The target was a TusA family sulfurtransferase from Spirochaetales: MKRIDTSGLSCPEPVIMTKKAVKGLDGGIEVVVDNVASRENVTRFLEATGFTVERIEEGKGWLLKASRS

The starting binder was an antibody Fv: VH: QVQLVQSGAEVKKPGSSVKVSCKASGGTYSNPIIGWVRQAPGQGLEWVGSVLILYGVTNYARKFQGRVTITADKSSNIAYMELTSLRFEDTAVYYCARLEPSYSSSYSSFYGYMADVWGQGTTVTVSS VL: QSALTQPPSASGSPGQSVTISCTGTYNDIGKYNFVSWYQQHAGKVPKLMIFEVSKRPSGVPDRFSGSKSGNTASLTVSGLQAEDEADYYCSSSLGGGAYVVFGGGTKLTVL

In silico complex, binder last:
Amino acid sequence: MKRIDTSGLSCPEPVIMTKKAVKGLDGGIEVVVDNVASRENVTRFLEATGFTVERIEEGKGWLLKASRS
Amino acid sequence: QVQLVQSGAEVKKPGSSVKVSCKASGGTYSNPIIGWVRQAPGQGLEWVGSVLILYGVTNYARKFQGRVTITADKSSNIAYMELTSLRFEDTAVYYCARLEPSYSSSYSSFYGYMADVWGQGTTVTVSS
Amino acid sequence: QSALTQPPSASGSPGQSVTISCTGTYNDIGKYNFVSWYQQHAGKVPKLMIFEVSKRPSGVPDRFSGSKSGNTASLTVSGLQAEDEADYYCSSSLGGGAYVVFGGGTKLTVL
């Protein structure tokens, strides 16, 4: 399972990092985000790309688990 | 308040292409997902595909894969839908709509989408 | 092709209640709460009436209500009025917009 951590980054860097990470990816991805703006923006990007995204609270931030069918 | 304004009606011949535009204006939200829905005369609503304007990310219904191209101009907040190799059955009204996620359920770690704002529709007639 | 099944028509007299059903799969309806309903008058654009199974957008009268049981969602129009005569579509989506599905539509006639 591919996993990336966008903690400490601000708009637009978490989405840019996620976009690079999903390029050519066949499987799912997990994205760590540490603020609400990143959570919402990365989630919207992944959902528009065709992933189903589960948002899981993890510490002071979130783990975004994205899967395809 | 958000408005979606579409380009005018088109009359096209079979085998040609059409490109419909949808401009989002009047709102403060800068990252819309624009969906495209068509309706043939006397028929129901049919999903075509979508674009996330900010990033140009698209999804197409399987039926239209290979014939539809949806694009976006981020700077003008315009989405475009182009349908190629037109057939008589492509005669329909083509709507754009803003897709909004629903956040209201505290039980769900998932979002659903709803089309809360619709364009006025663009009539495309395919005739020889 | 529609993946959600609606009756093709429904009718009621003014003041009555009418319920329109929308049946789909567990994944489309039963598992999550992402059912919406749209009203479309003849020659007009669709209008969102219900989202998230049972919620009303601002400006939609409370005589429009929604519910679900198992894999069937329902739209109920109470206190039926002449202006309620329209086509009604259910829809479902799950993330990303990739699989927005519509019902086939129900023509509601006010007698």

Binder residues carry H: or L: for the heavy or light chain, target residues have no prefix, and numbering is sequential along each chain. All structures and outcomes came from comparing computer-predicted interfaces, not from measurements.

The site combined a largely hydrophobic patch (V15, F45, A48, T49), a charged helical face (E40, R44, E47) and a strand running from T52 to R55. CDR-H2 covered the patch with H:L52, H:Y55 and H:V57. In CDR-H3, H:Y103, H:Y111 and H:Y113 hydrogen-bonded to the helix glutamates, while H:S109 and H:F110 lay along the strand.

Round 1 tried H:F110I, and predicted affinity decreased. The phenylalanine had rested against T52, V53 and E54, whereas the isoleucine variant could not be placed reliably. A broad ring may cover this strand better than a short, branched side chain.

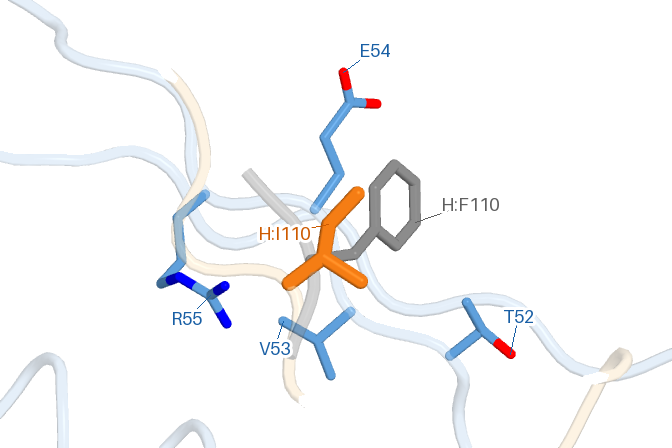
H:F110I laid onto the parent pose, with the old side chain gray, the new one orange and target residues T52 to R55 blue. The close-ups each come from a single predicted structure, whose polar contacts are dashed; some don't hold up in repeat predictions, and the text doesn't count them.

In round 2, H:L52Y was disfavored by the calculation. Leucine had nestled against R44 and A48, and with tyrosine the binding position became uncertain. The ring was perhaps too bulky for that spot on the helix.

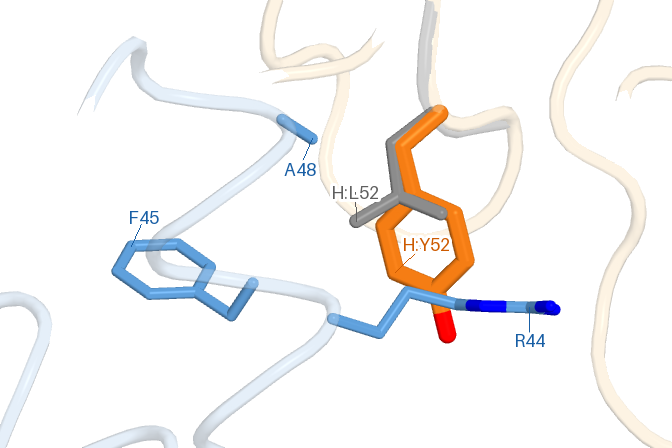
H:L52Y overlaid on the parent pose near R44, F45 and A48.

Round 3 combined H:F110I, H:Y111R and L:N33D, and predicted affinity hardly moved, so the parent sequence stayed. Arginine replaced a hydrogen bond to E40 with salt bridges to E40 and E47, but sat near the positive R44 and R55. H:I110 only grazed V53, H:S109 lost its backbone bond to R55, and L:33 made no lasting target contact in either form. Gains and losses may have cancelled.

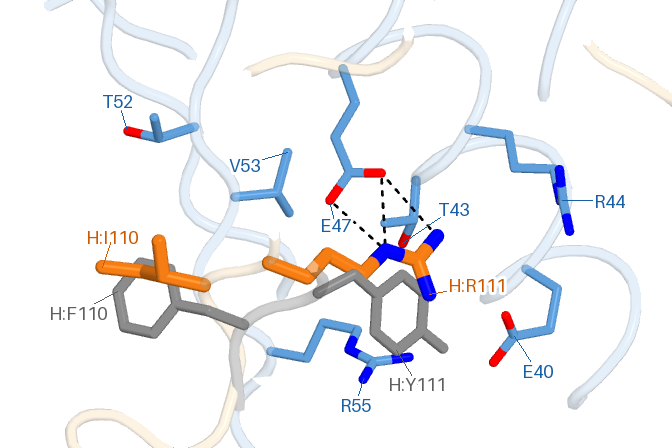
H:Y111R and H:F110I with E40, E47, V53 and R55.

Round 4's swap, H:L52R, underperformed in silico. Leucine's contacts with R44 and A48 gave way to an unreliable docking arrangement, plausibly because a positive charge was unwelcome beside R44.

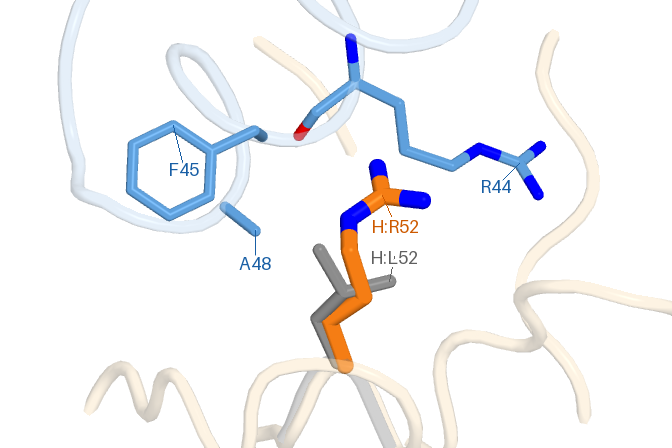
H:L52R superimposed on the parent pose beside R44, F45 and A48.

Round 5 brought H:V57S, H:Y111R and L:Y99R together, and the variant was more likely to bind, by the model. It became the parent sequence. H:R111 again bridged to E40 and E47, and it kept the tyrosine's packing on T43 and E47. The smaller H:S57 retained only A48 of valine's partners, while H:L52 picked up F45 and H:P101 left R44. Neither residue at L:99 held a steady target contact. The salt bridges were an appealing explanation, but no swap was tested alone.

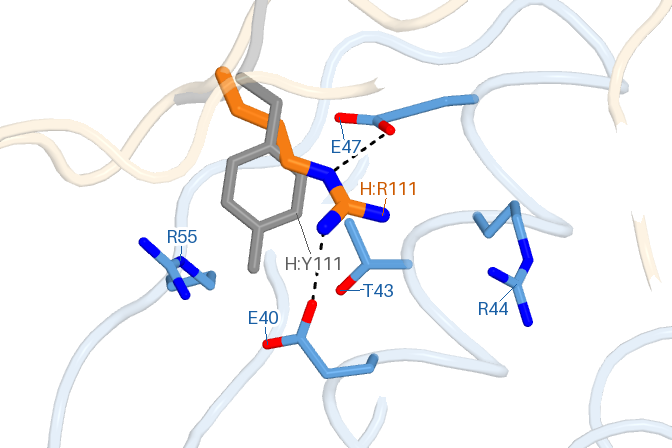
H:Y111R among E40, T43, R44, E47 and R55.

Round 6 applied H:F110I to this new parent, and the calculation disfavored it. Isoleucine reached T52 and E54 but missed V53, suggesting poorer coverage of the strand.

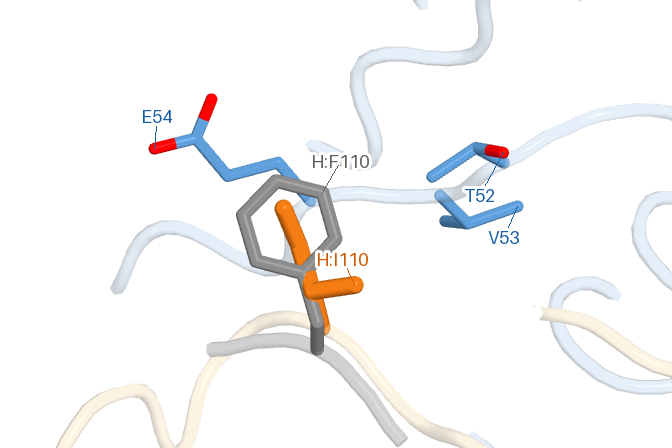
H:F110I against T52, V53 and E54.

With H:Y113R in round 7, predicted affinity decreased sharply. The tyrosine had both hydrogen-bonded to E47 and leaned against it, and without it no dependable complex emerged. Although arginine can pair with glutamate, charge apparently could not replace the fit of the ring and hydroxyl.

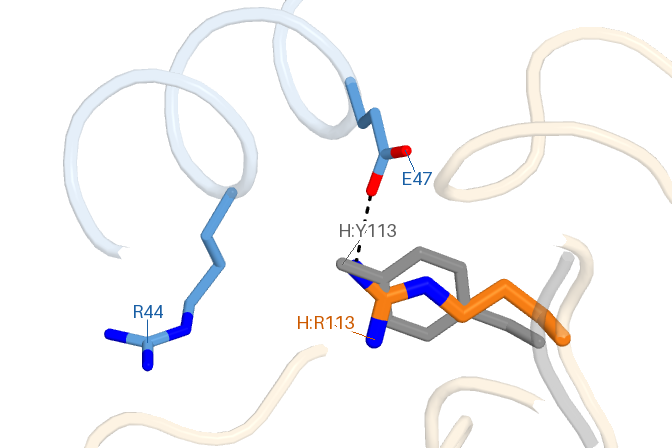
H:Y113R near R44 and E47.

Round 8 joined H:Y103H, H:S109F and L:G96R, and the trio underperformed in silico. Histidine lost what had become a faint contact with E40. H:F109 kept the backbone bond to R55 and added packing there, while L:96 traded glancing contacts with E47 and A48 for others with G50, T52 and S69. These small changes did not single out a cause.

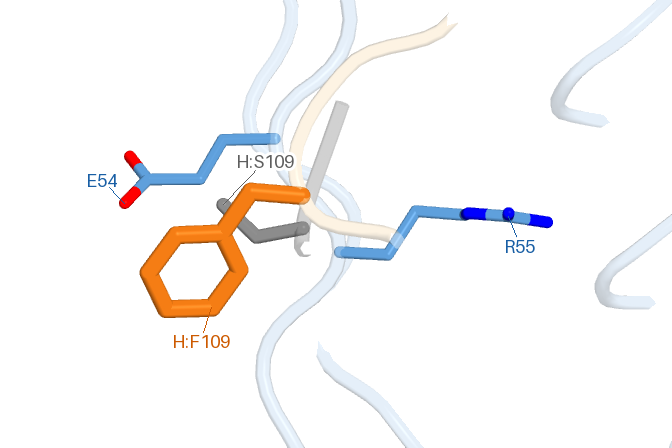
H:S109F beside E54 and R55.

Round 9 tested H:Y55W, which increased predicted affinity and was carried forward. Tyrosine had touched V15 and F45, and tryptophan kept both while reaching P12 and I16. Its larger ring system probably buried more of the hydrophobic patch.

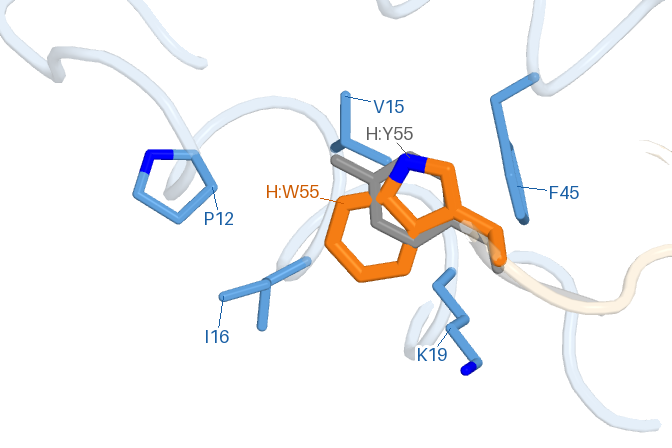
H:Y55W with P12, V15, I16, K19 and F45.

Round 10 returned to H:F110I, which left the design less likely to bind, by the model. Isoleucine held only T52, and the H:S109 backbone bond to R55 disappeared. New interactions elsewhere, including a salt bridge from H:E100 to R44, seemingly did not make up for the loosened strand.

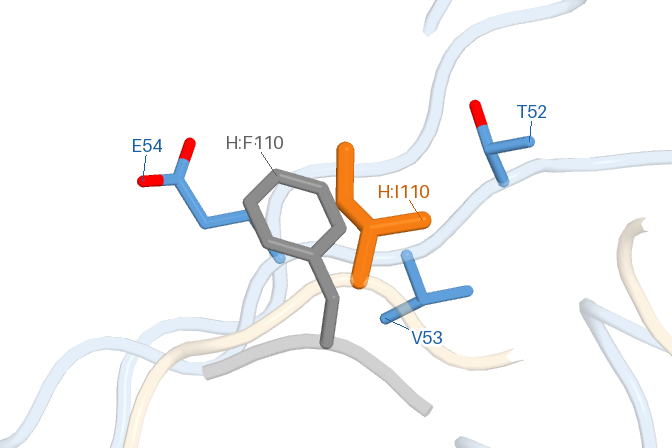
H:F110I alongside T52, V53 and E54.

In round 11, H:L52K was strongly disfavored by the calculation. Leucine now lay against R44, F45 and A48, and the lysine variant found no convincing placement. Taken with tyrosine and arginine, this suggested a spot suited to a compact, nonpolar side chain.

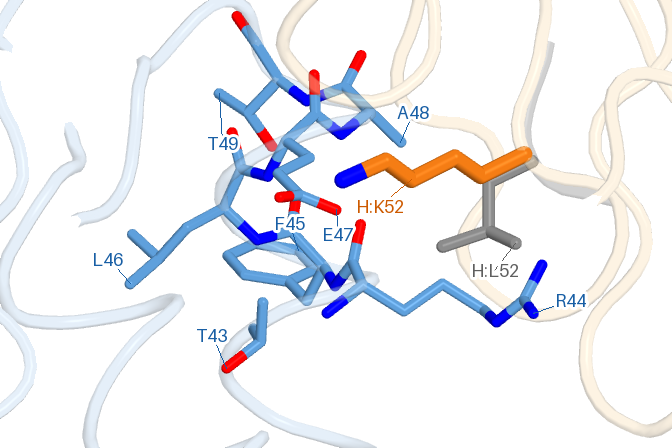
H:L52K laid onto the parent pose along T43 to A48 and T49.

Round 12's H:Y107L performed much like the parent in silico and was not kept. This CDR-H3 tyrosine had only brushed R39, E57 and W62, and leucine similarly skimmed R39 and R55. H:S105 gained a hydrogen bond to R55, but little seemed to depend on the swapped side chain at this stage.

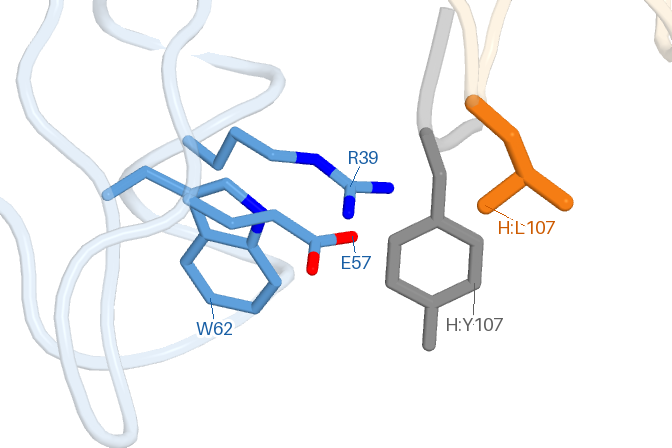
H:Y107L near R39, E57 and W62.

Round 13 made L:N33D alone, which outperformed the parent in silico and was adopted. Neither asparagine nor aspartate at this CDR-L1 position contacted the target steadily, though L:G97 gained a backbone bond to E47. The effect may have been indirect, as direct contacts did not explain it.

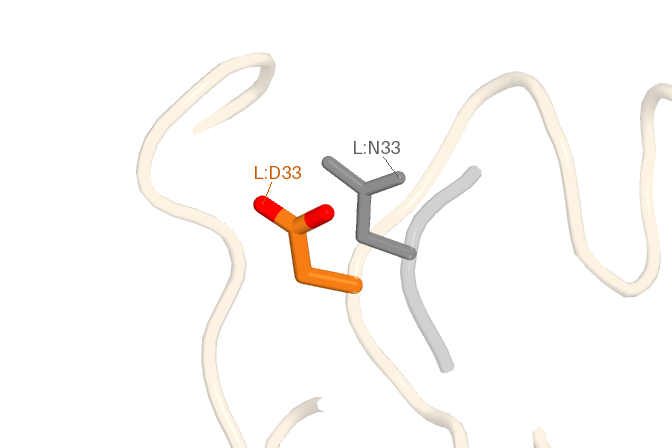
L:N33D, with no target residue close enough to draw.

Round 14 grouped H:N31H, H:S57G and H:T58H, and the calculation showed no real preference, so the parent stood. H:H31 lost faint contacts with N41 and R44, and glycine loosened the packing on A48. H:H58 and H:N59 formed backbone bonds to A48, but the light chain gave up contacts with T52 and E47. The interface appeared to have shifted without net benefit.

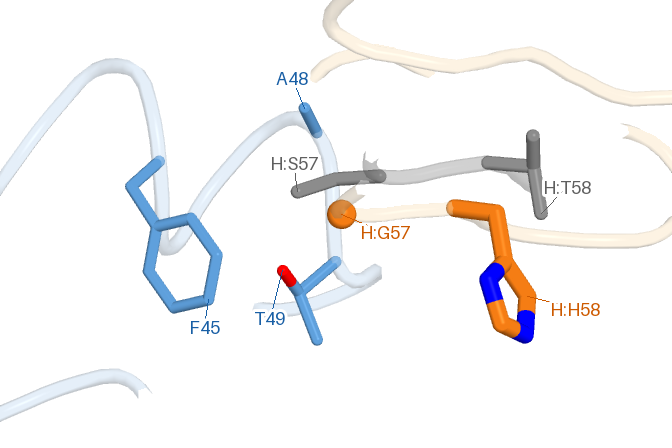
H:S57G and H:T58H beside F45, A48 and T49.

After H:R111Q in round 15, predicted affinity was about the same, and arginine stayed. Glutamine gave up the salt bridges to E40 and E47 but hydrogen-bonded to E47 and R55, and it removed a positive charge near R44 and R55. Arginine's attraction to the glutamates may therefore have been partly offset by repulsion.

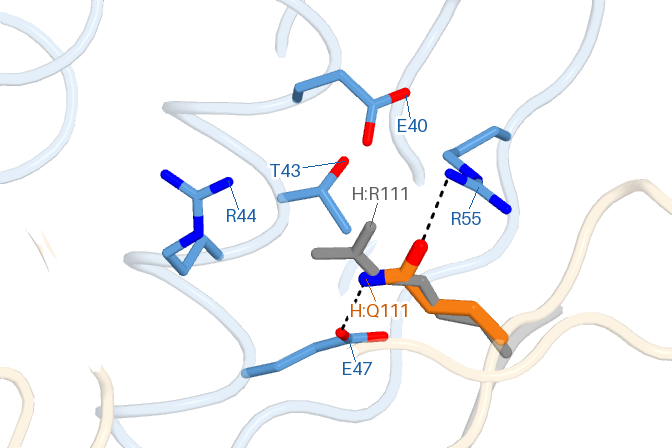
H:R111Q amid E40, R44, E47 and R55.

Round 16 introduced L:G97L, which was about as likely to bind as the parent, by the model, and was set aside. Leucine packed against E47, but the backbone bonds from L:97 and L:A98 to that residue vanished. Along with a few new heavy-chain contacts, this looked like an even trade.

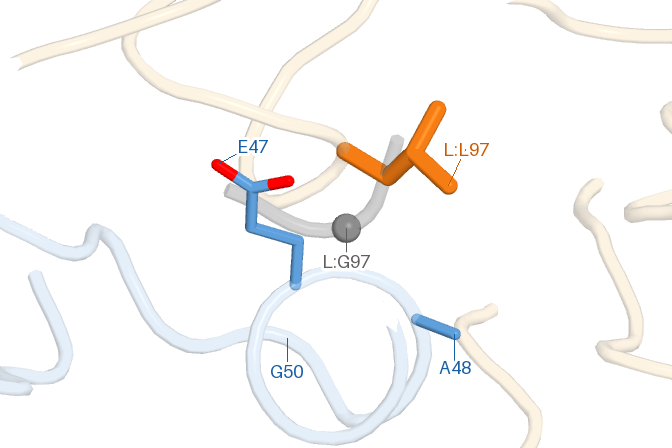
L:G97L next to E47, A48 and G50.

In round 17, H:S109G was favored by the calculation and entered the parent sequence. Glycine kept the backbone-to-backbone bond with R55 while shedding serine's other contacts there. Elsewhere H:I33 reached A48, H:S57 reached F45 and H:N59 met G50, although L:L94 and L:G97 lost their holds on T52 and E47. Glycine's flexibility may have let the heavy chain settle more closely.

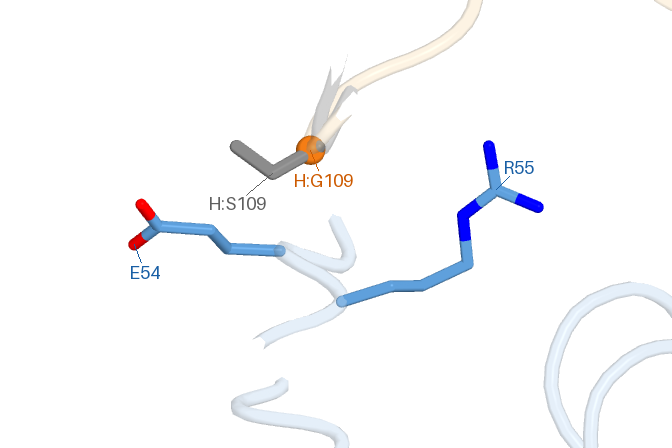
H:S109G by E54 and R55.

The best design carried H:Y55W, H:V57S, H:S109G, H:Y111R, L:N33D and L:Y99R, and it far outperformed the start in silico, with a confidently predicted interface: VH: QVQLVQSGAEVKKPGSSVKVSCKASGGTYSNPIIGWVRQAPGQGLEWVGSVLILWGSTNYARKFQGRVTITADKSSNIAYMELTSLRFEDTAVYYCARLEPSYSSSYSGFRGYMADVWGQGTTVTVSS VL: QSALTQPPSASGSPGQSVTISCTGTYNDIGKYDFVSWYQQHAGKVPKLMIFEVSKRPSGVPDRFSGSKSGNTASLTVSGLQAEDEADYYCSSSLGGGARVVFGGGTKLTVL

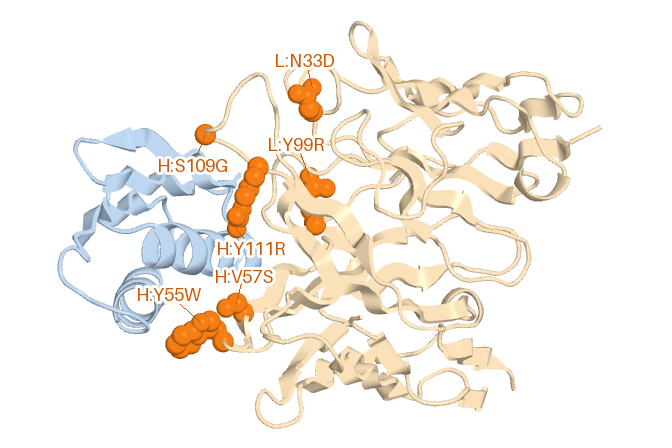
The final complex, with the target pale blue, the binder pale orange and the changed side chains as orange spheres.

On the hydrophobic patch, the predictions favored a large aromatic at H:55 and leucine at H:52. On the charged helix, they favored tyrosine at H:113 against E47 and a polar partner at H:111, where arginine and glutamine did about equally well. Along the strand, they favored phenylalanine at H:110 and glycine at H:109, with its backbone bonded to R55. Aspartate at L:33 also helped, without any steady target contact. The changes to avoid, by the model, were bulky or positive residues at H:52, isoleucine at H:110 and arginine at H:113.